Student: How does a binder grip a helix that offers so little to hold? This site on a bacterial beta-lactamase hydrolase-like protein is largely alanine and glycine, with leucines and charged side chains around the edges.

The target sequence is: MSIQAEQFRIGGDRNFGYLLADEESREACIVDPSYNPSLIAGQAAAEGLKVRYIFCTHGHHDHTNGNEEAERLTGCRPLLYGDICPVTGLAVRDGAIFPLGHEKIRIMHTPGHTADSISIYAGSTVCTGDTLFVGKVGGTDLEEGAREEYRSLHEKLLRLPEETVVMPGHDYGTAPRSTIGNEKKTNPFLLQPDLDAFVELKRNWAVYKKAHGIS

The starting minibinder, 66 residues long, is: SKDVRRQVYDFDDARDNDPEGMYLRVLELSREWRAAARRAGYPRERMKARLEGDDQGRFRITFWIA

Here is the predicted structure of the unmutated complex.
């Protein structure tokens, strides 16, 4: 059995939220309920799913602003990097495994956009928050943030199986989802040969977009 | 008699504009529908549901047998 993943358009600046479910056990988790926790939690209830966890990919307001409502609806306290799940005692750390029925949710610490950024890997999907988008990457400073993001991308996310579906925090690309394999072949930032080229592309991104017809 | 194969509910009253009230009502309706579908002999994997909302706080839930 595999994780079933559902993507939701939830408002804000083209924000996506997610419902990840293990169909056998009817257990689910929510990722970034933000602008519309009632829609995502309501969908879980409509499908007869029990919400076990809520994860936020990072601490920015547009990814945490629905946390109080989400907790009231589900009884689950939304968790950020470094938090301890009060039910299981598990900490949200790099490499943490949260059981979801017969499946596993793997937490990956993927800093760069923010220091607390995580990606959530389950089944054949990875929720990447604002670290990786379709055809783009998360905004950073051009110093340590860019270096951290480069390492998070190359040492963690790009090592996932190529068929892994990328589920980003915002609808900023030409499609709502992609795969790790497709991004490796098409994402301008992931095609750069080294850190210096990656940073240079970030510095000149506006010019690059105009030159390549990217909106 | 109600047709368990497809049921639709609209959340237009004032109570349904409350997110907690909407959630609890969806939970109640889902439990009742799934029990009725089970009694009618439908397997769990055919029991489908969709919650749709709009920017005005209105919601519709559809239950159906796939």
């Amino acid at each position: 059995m595999s994780i079933q993943a559902e993507q939701f358009r939830i408002g804000g600046d083209r924000n996506f939220g997610y419902l990840l479910a293990d169909e056998e056990s009817r257990e689910a988790c929510i990722v970034d309920p933000s602008y519309n926790p009632s829609l995502i939690a309501g969908q879980a209830a409509a499908e007869g799913l029990k919400v076990r966890y809520i994860f936020c990919t990072h601490g920015h307001h547009d990814h945490t602003n629905g946390n109080e409502e989400a907790e009231r609806l589900t009884g689950c306290r939304p968790l950020l990097y470094g938090d301890i799940c009060p039910v299981t005692g598990l900490a949200v750390r790099d490499g943490a495994i949260f059981p979801l029925g017969h499946e596993k949710i793997r937490i990956m610490h993927t800093p760069g956009h923010t220091a607390d950024s995580i990606s959530i890997y389950a089944g054949s999907t990875v929720c990447t928050g604002d670290t990786l988008f379709v055809g783009k990457v998360g905004g950073t400073d051009l110093e340590e943030g860019a270096r951290e993001e480069y390492r998070s991308l190359h040492e963690k996310l790009l090592r996932l199986p190529e068929e892994t579906v990328v589920m980003p925090g915002h609808d900023y690309g030409t499609a709502p989802r992609s795969t790790i394999g497709n991004e490796k072949k098409t994402n301008p930032f992931l095609l750069q040969p080294d850190l210096d080229a990656f940073v240079e592309l970030k510095r000149n991104w506006a010019v690059y977009k105009k030159a390549h017809g990217i909106s | 008699s109600k047709d368990v194969r497809r049921q639709v509910y609209d959340f237009d009253d004032a109570r349904d504009n409350d997110p907690e009230g909407m959630y609890l009502r969806v939970l109640e309706l889902s439990r009742e529908w799934r029990a009725a579908a089970r009694r009618a002999g439908y397997p769990r994997e055919r029991m489908k549901a969709r919650l749709e909302g709009d920017d005005q706080g209105r919601f519709r839930i559809t239950f159906w047998i796939a």

Tutor: Small side chains leave a shallow surface and accessible backbone, so shape and hydrogen bonding both come into play. The binder's first helix lies across target Ala41, Ala45 and Ala46, while its second strand makes backbone hydrogen bonds to target Gln43. All structures and outcomes here are computed, and none is measured. Each trial is compared with the best design so far, called the reference.

Student: What does glycine in place of Leu27 do in the binder's first helix?

Tutor: Predicted affinity is higher, and this becomes the reference. Leu27 rests against target Ala45, which glycine only grazes, and binder Arg34 loses its contact with target Gly48. Lost contacts don't explain a gain, though the leucine may crowd a spot where the helices run close.

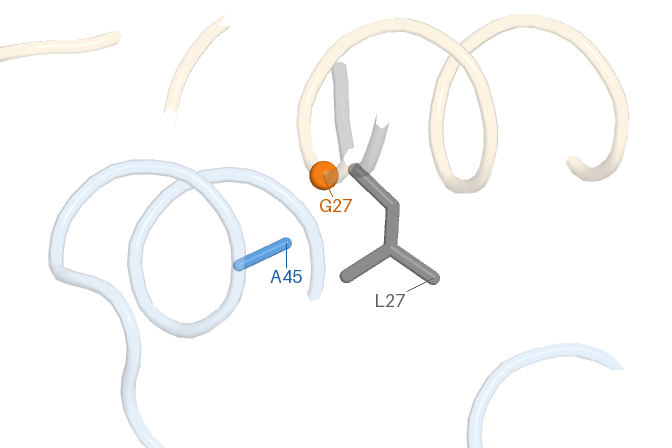
Glycine in place of Leu27 near target Ala45, with the old side chain gray, the new residue orange and the target's residues blue. These views use one predicted model apiece and draw its polar contacts as dashes; the text follows the consensus of the predictions, so the two can differ.

Student: And next door, glutamine in place of Val26?

Tutor: That is predicted to bind far worse. Valine covers the methyl groups of target Ala45 and Ala46. With glutamine, no reliable binding arrangement emerges, so I can only infer that a longer, polar side chain suits this nonpolar patch poorly. Val26 stays.

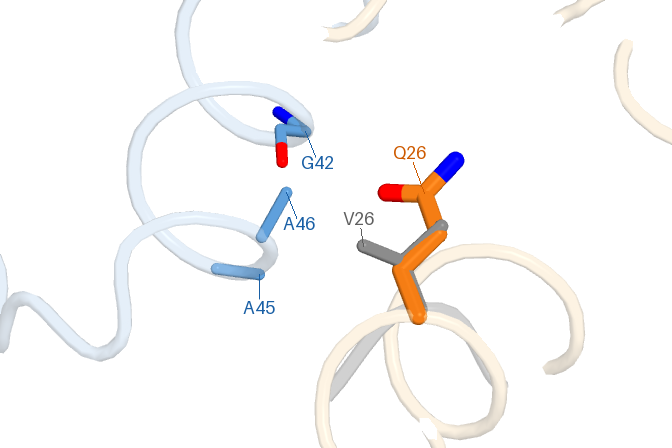
Glutamine in place of Val26, with target Gly42, Ala45 and Ala46.

Student: In the binder's third strand, how does methionine in place of Ile61 fare?

Tutor: Predicted affinity is about the same, so the reference stands. Either side chain sits against target Ala46. Binder Phe59 gains contact with target Ser38, but binder Glu20 loses its salt bridge to target Arg72, and binder Arg34 its hydrogen bond to the backbone of target Glu47. These shifts may offset one another.

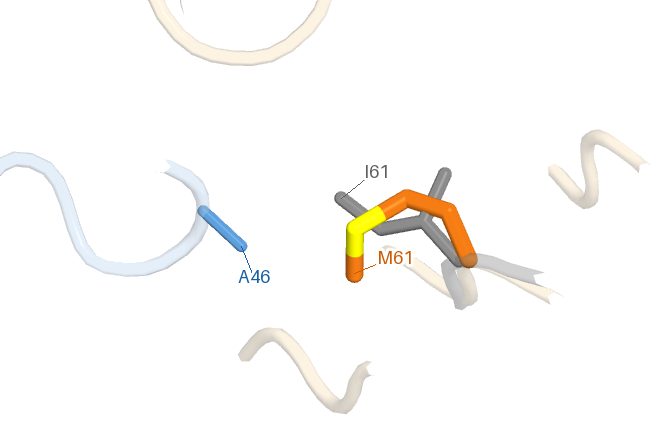
Methionine in place of Ile61, beside target Ala46.

Student: What about leucine in place of Ile61?

Tutor: This change is computed to be favorable, and it joins Gly27 in the reference. Leucine only brushes target Ala46, where isoleucine makes fuller contact. Binder Phe59 again reaches target Ser38, but it does so with methionine too, without benefit. Perhaps leucine's different branching lets the surrounding residues settle more comfortably.

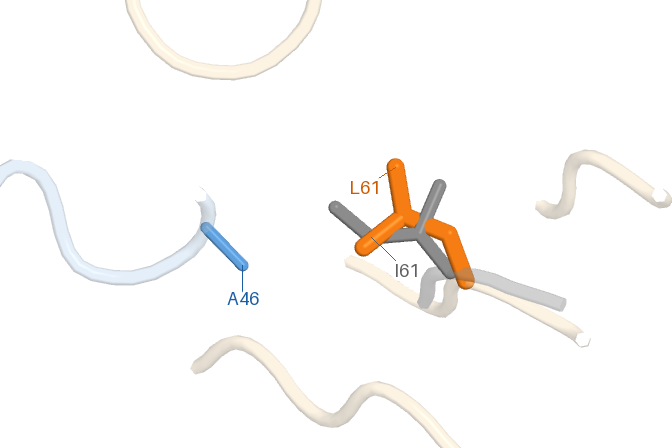
Leucine in place of Ile61, beside target Ala46.

Student: Back on the helix, what happens with histidine in place of Val26?

Tutor: It is expected to be a much weaker binder and is dropped. Valine's fit over target Ala45 and Ala46 gives way to a complex too uncertain to interpret. Histidine and glutamine are both larger and more polar than valine, which suggests that this position needs something compact and nonpolar.

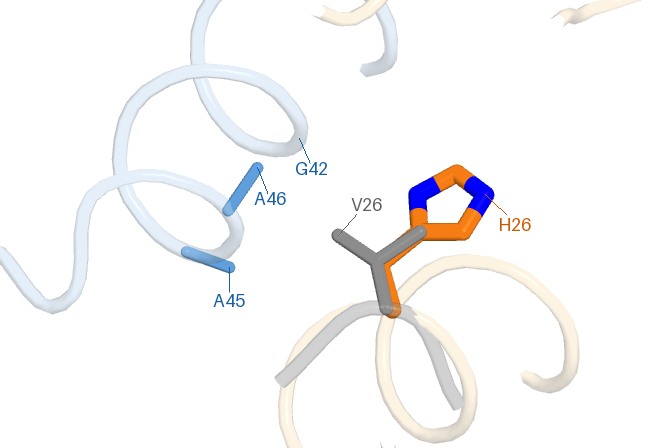
Histidine in place of Val26, with target Gly42, Ala45 and Ala46.

Student: How about valine in place of Phe59, on the third strand?

Tutor: Predicted affinity is far lower, so Phe59 remains. Its ring lies against target Ser38 and Leu39, whereas valine keeps no consistent contact with the target. Both residues are hydrophobic, so the likely difference is reach: valine seems too short to span the gap from this strand.

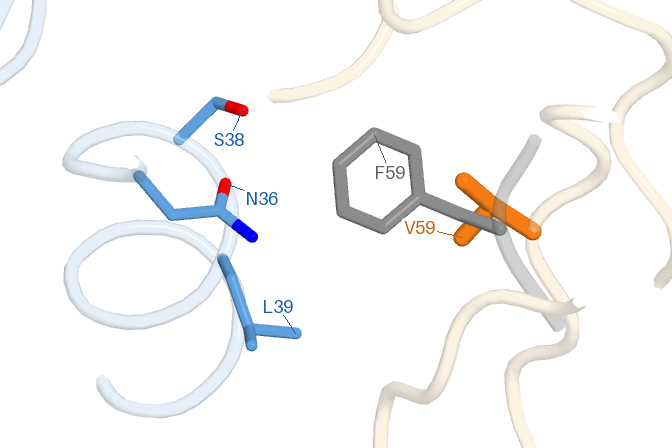
Valine in place of Phe59, with target Asn36, Ser38 and Leu39.

Student: What comes of leucine in place of Met22, in the first helix?

Tutor: The change is computed to be strongly unfavorable and is left out. Methionine meets target Ser38, while leucine finds no lasting partner there. Elsewhere, binder Glu20, Leu51 and Phe59 lose their contacts with target Leu73, Leu39 and Ser38, respectively. Replacing a flexible, unbranched chain with a forked one may disturb how this whole end of the binder sits.

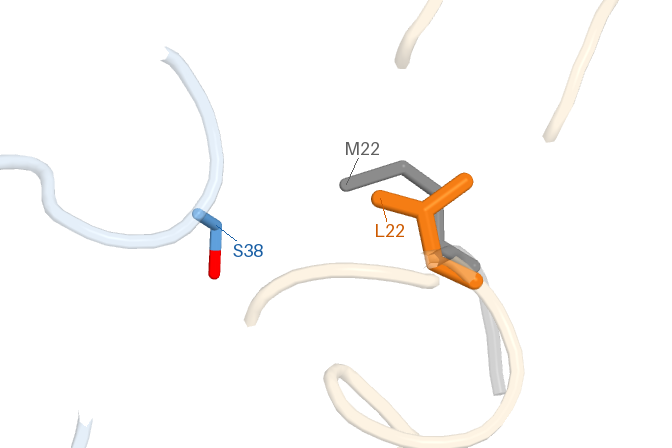
Leucine in place of Met22, near target Ser38.

Student: And tyrosine in place of Arg44, in a binder loop?

Tutor: It is predicted to bind worse, so arginine stays. Arg44 lies near target Arg26, positive beside positive. Tyrosine instead leans on that residue and hydrogen-bonds to the backbone of target Glu47, and binder Arg34 is no longer close to target Arg26 either. All of that looks helpful, so the contacts don't account for the result.

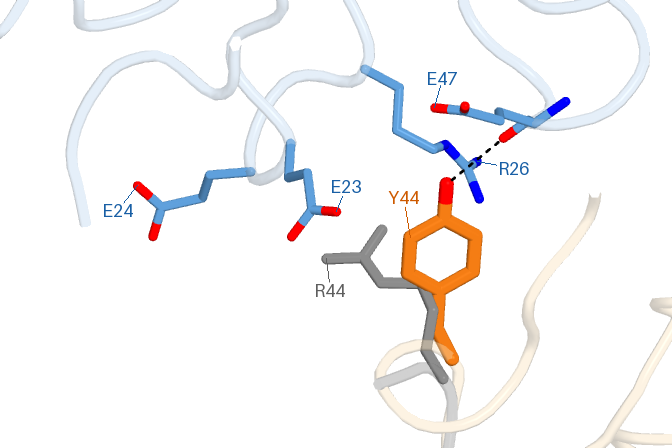
Tyrosine in place of Arg44, with target Glu23, Glu24, Arg26 and Glu47.

Student: Near the start of the first helix, what does leucine in place of Glu20 do?

Tutor: This variant is expected to be a stronger binder, and Leu20 enters the reference. Glutamate forms a salt bridge with target Arg72 and touches target Leu73. Leucine keeps only the latter contact, and binder Phe59 slips off target Ser38. Pairing two leucines plausibly outweighs the salt bridge, whose charges must give up favorable interactions with water to meet.

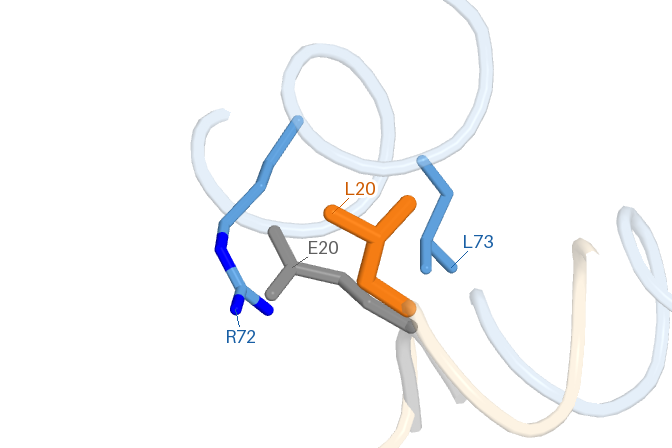
Leucine in place of Glu20, with target Arg72 and Leu73.

Student: On the second strand, how does histidine in place of Arg50 compare?

Tutor: Predicted affinity is lower, and Arg50 is retained. Arginine makes a salt bridge with target Glu6, while the shorter, mostly neutral histidine merely skims target Gln43. Here a charge pair is lost with little to replace it, which probably explains the cost.

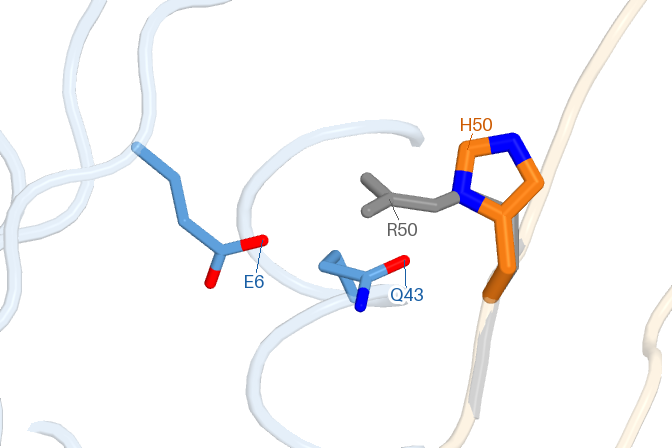
Histidine in place of Arg50, with target Glu6 and Gln43.

Student: What about phenylalanine in place of Leu61, on the third strand?

Tutor: That is predicted to bind much worse, so Leu61 holds its place. The ring makes fuller contact with target Ala46, but binder Phe59 comes away from target Leu39, and binder Arg44 stops resting on target Arg26. Its bulk may prop the surfaces apart. Of the residues tried here, the predictions prefer the one that touches the alanine most lightly.

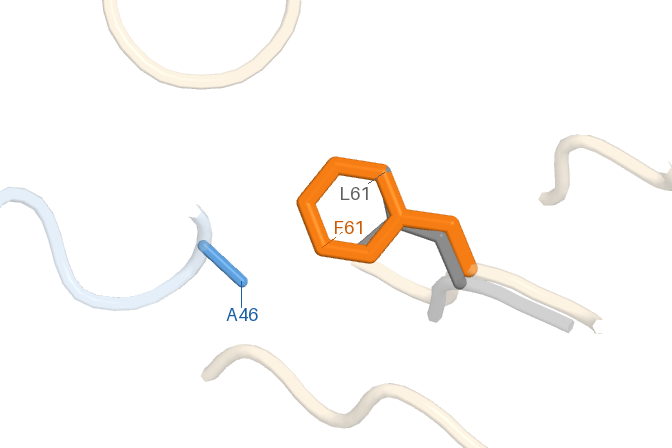
Phenylalanine in place of Leu61, beside target Ala46.

Student: What happens with leucine in place of Asp13, in the loop before the first helix?

Tutor: Predicted affinity is higher, and the reference takes on Leu13. Aspartate has no persistent target contact, and leucine just grazes target Ser38. Binder Arg34 loses its hydrogen bond to the backbone of target Glu47, and binder Arg44 its packing against target Arg26. The contacts offer little explanation, though removing a charge near the interface might help.

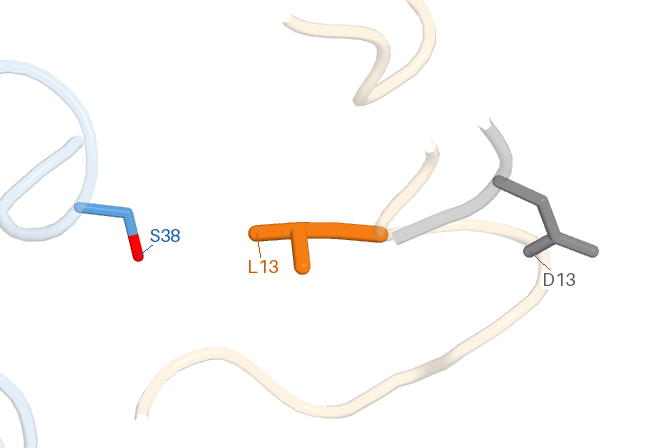
Leucine in place of Asp13 near target Ser38, with the old binder laid onto the new pose.

Student: And serine in place of Leu51, on the second strand?

Tutor: It is computed to be highly unfavorable and is set aside. Leucine covers target Leu39 and Gly42, and serine loses both contacts while keeping the backbone hydrogen bond to target Gln43. That points to the side chain: a glycine leaves a hollow in the target helix, which leucine can presumably fill and a small polar residue cannot.

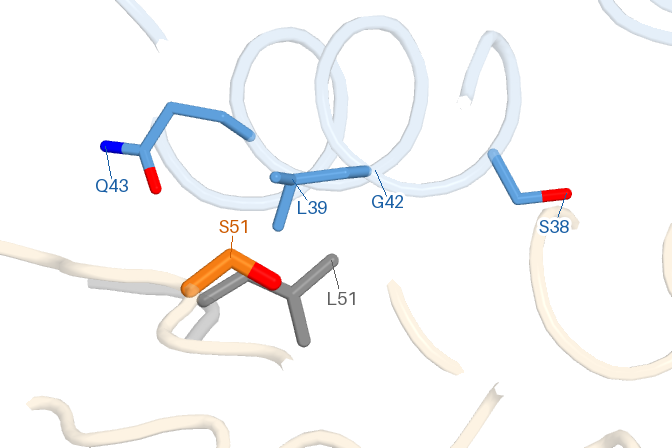
Serine in place of Leu51, with target Ser38, Leu39, Gly42 and Gln43.

Student: How does histidine in place of Leu51 fare?

Tutor: It is expected to be a weaker binder, though the drop is smaller than with serine. Histidine preserves the contact with target Gly42 and the backbone bond to target Gln43, and binder Leu61 now presses on target Ala46. The contact with target Leu39 is still lost, so size seems to replace only part of what leucine supplies. Leu51 stays.

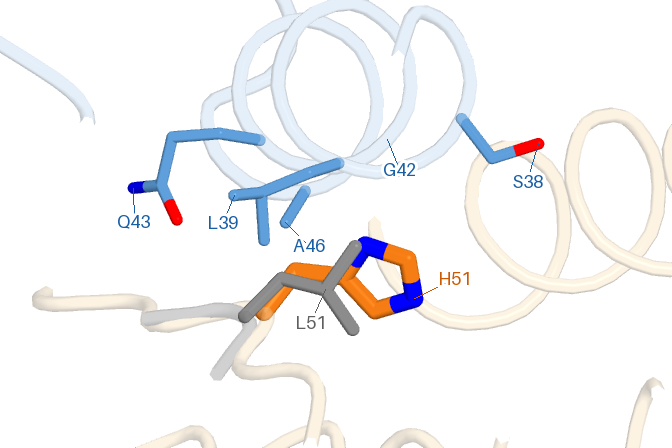
Histidine in place of Leu51, with target Ser38, Leu39, Gly42, Gln43 and Ala46.

Student: At the beginning of the first helix, what about histidine in place of Pro19?

Tutor: The change is computed to be roughly neutral, leaving the reference as it is. Proline sits against target Glu69, while histidine instead touches and hydrogen-bonds to target Ser38. One edge contact appears to be traded for another of similar worth.

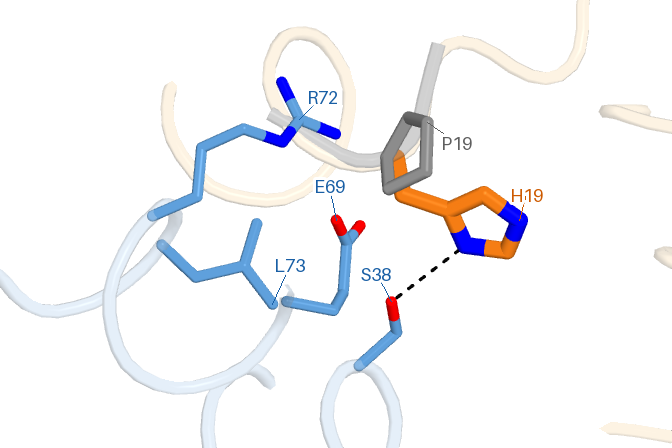
Histidine in place of Pro19, with target Ser38, Glu69, Arg72 and Leu73.

Student: And histidine in place of Arg44, in the loop?

Tutor: It is predicted to bind about equally well and is not carried forward. Histidine removes a positive charge near target Arg26 and makes only glancing contact with it. Together with the tyrosine trial, this suggests that the repulsion costs little, perhaps because water screens it.

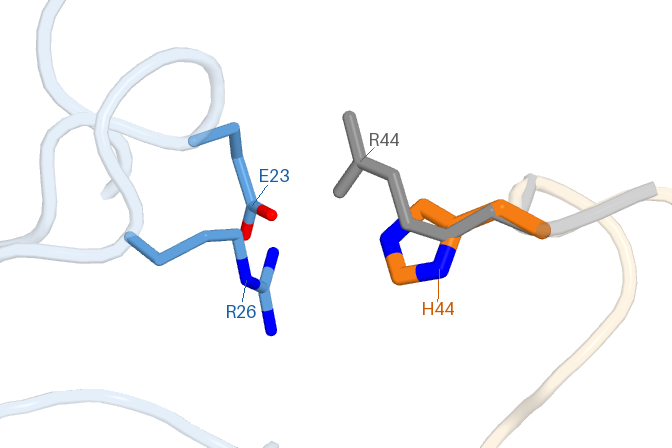
Histidine in place of Arg44, with target Glu23 and Arg26.

Student: What does glutamate in place of Tyr23 do in the first helix?

Tutor: Predicted affinity is much lower, so tyrosine is kept. Its ring spans target Ala41, Ala45 and Leu73. Glutamate retains only Ala41 among these, adding a hydrogen bond to the backbone of target Gly42. That bond probably cannot repay the lost coverage and the cost of putting an acidic group on a nonpolar patch.

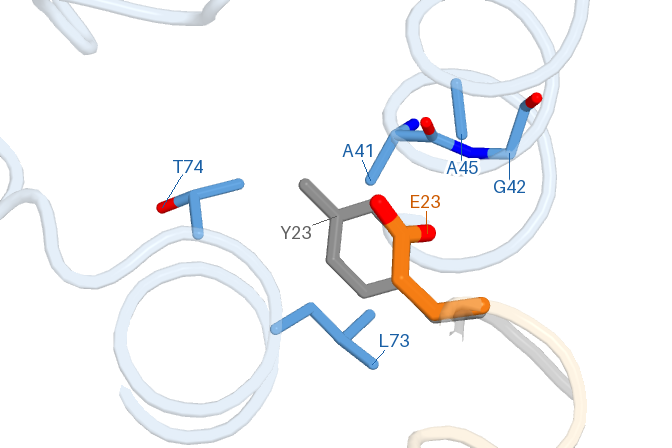
Glutamate in place of Tyr23, with target Ala41, Gly42, Ala45, Leu73 and Thr74.

Student: How about isoleucine in place of Pro19?

Tutor: This variant is predicted to bind worse, and Pro19 remains. Isoleucine keeps proline's contact with target Glu69 and adds target Leu73, so the contacts alone don't explain it. Proline often suits the first turn of a helix, but since histidine is tolerated, isoleucine's branching close to the backbone may be the difficulty.

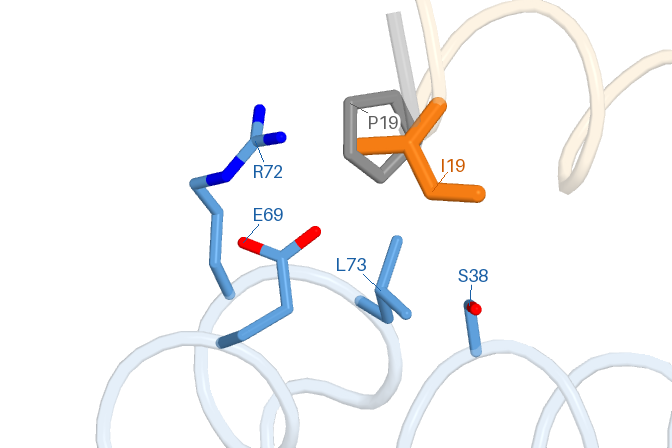
Isoleucine in place of Pro19, with target Ser38, Glu69, Arg72 and Leu73.

Student: Which design ranks highest overall?

Tutor: The one with leucine in place of Asp13, Glu20 and Ile61, and glycine in place of Leu27. It is predicted to bind far better than the start, and its interface is modelled with confidence.

Its sequence is: SKDVRRQVYDFDLARDNDPLGMYLRVGELSREWRAAARRAGYPRERMKARLEGDDQGRFRLTFWIA

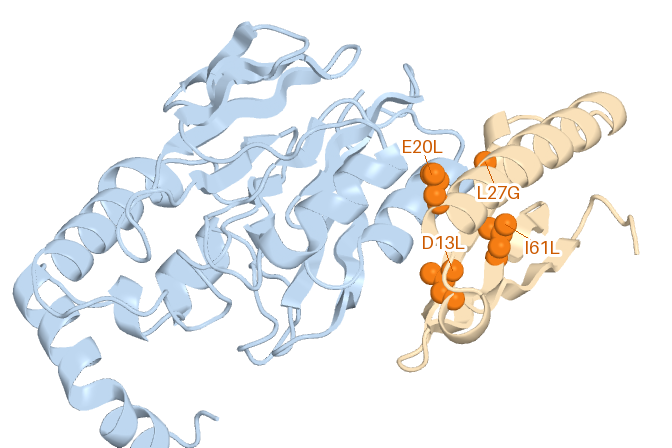
The whole final complex, with the target pale blue, the binder pale orange and the side chains that differ from the start as orange spheres.

Student: So what does this target want from a binder?

Tutor: The predictions favor nonpolar side chains sized to the surface. On the binder's helix, that means compact Val26 over target Ala45 and Ala46, aromatic Tyr23 stretching from target Ala41 and Ala45 to Leu73, and Leu20 beside that same target leucine. From the strands, Leu51 covers target Gly42 and Leu39, with Phe59 long enough to reach Leu39 as well.

Polar contacts frame this patch. The backbones of binder Ala49 and Leu51 bond to target Gln43, and binder Ser30 and Arg34 to the backbone of target Ala46, although no trial isolates those bonds. The predictions also prefer arginine at binder position 50, where it can pair with target Glu6, flexible methionine at 22, and leucine over aspartate at 13.

Near the target's alanines they favor a light touch, from binder Gly27 and Leu61. They disfavor larger polar residues at binder position 26, an aromatic ring at 61, a short side chain at 59, and polar replacements for Tyr23 or Leu51. An extra contact, or relief of a like charge at the rim, does not by itself raise predicted affinity.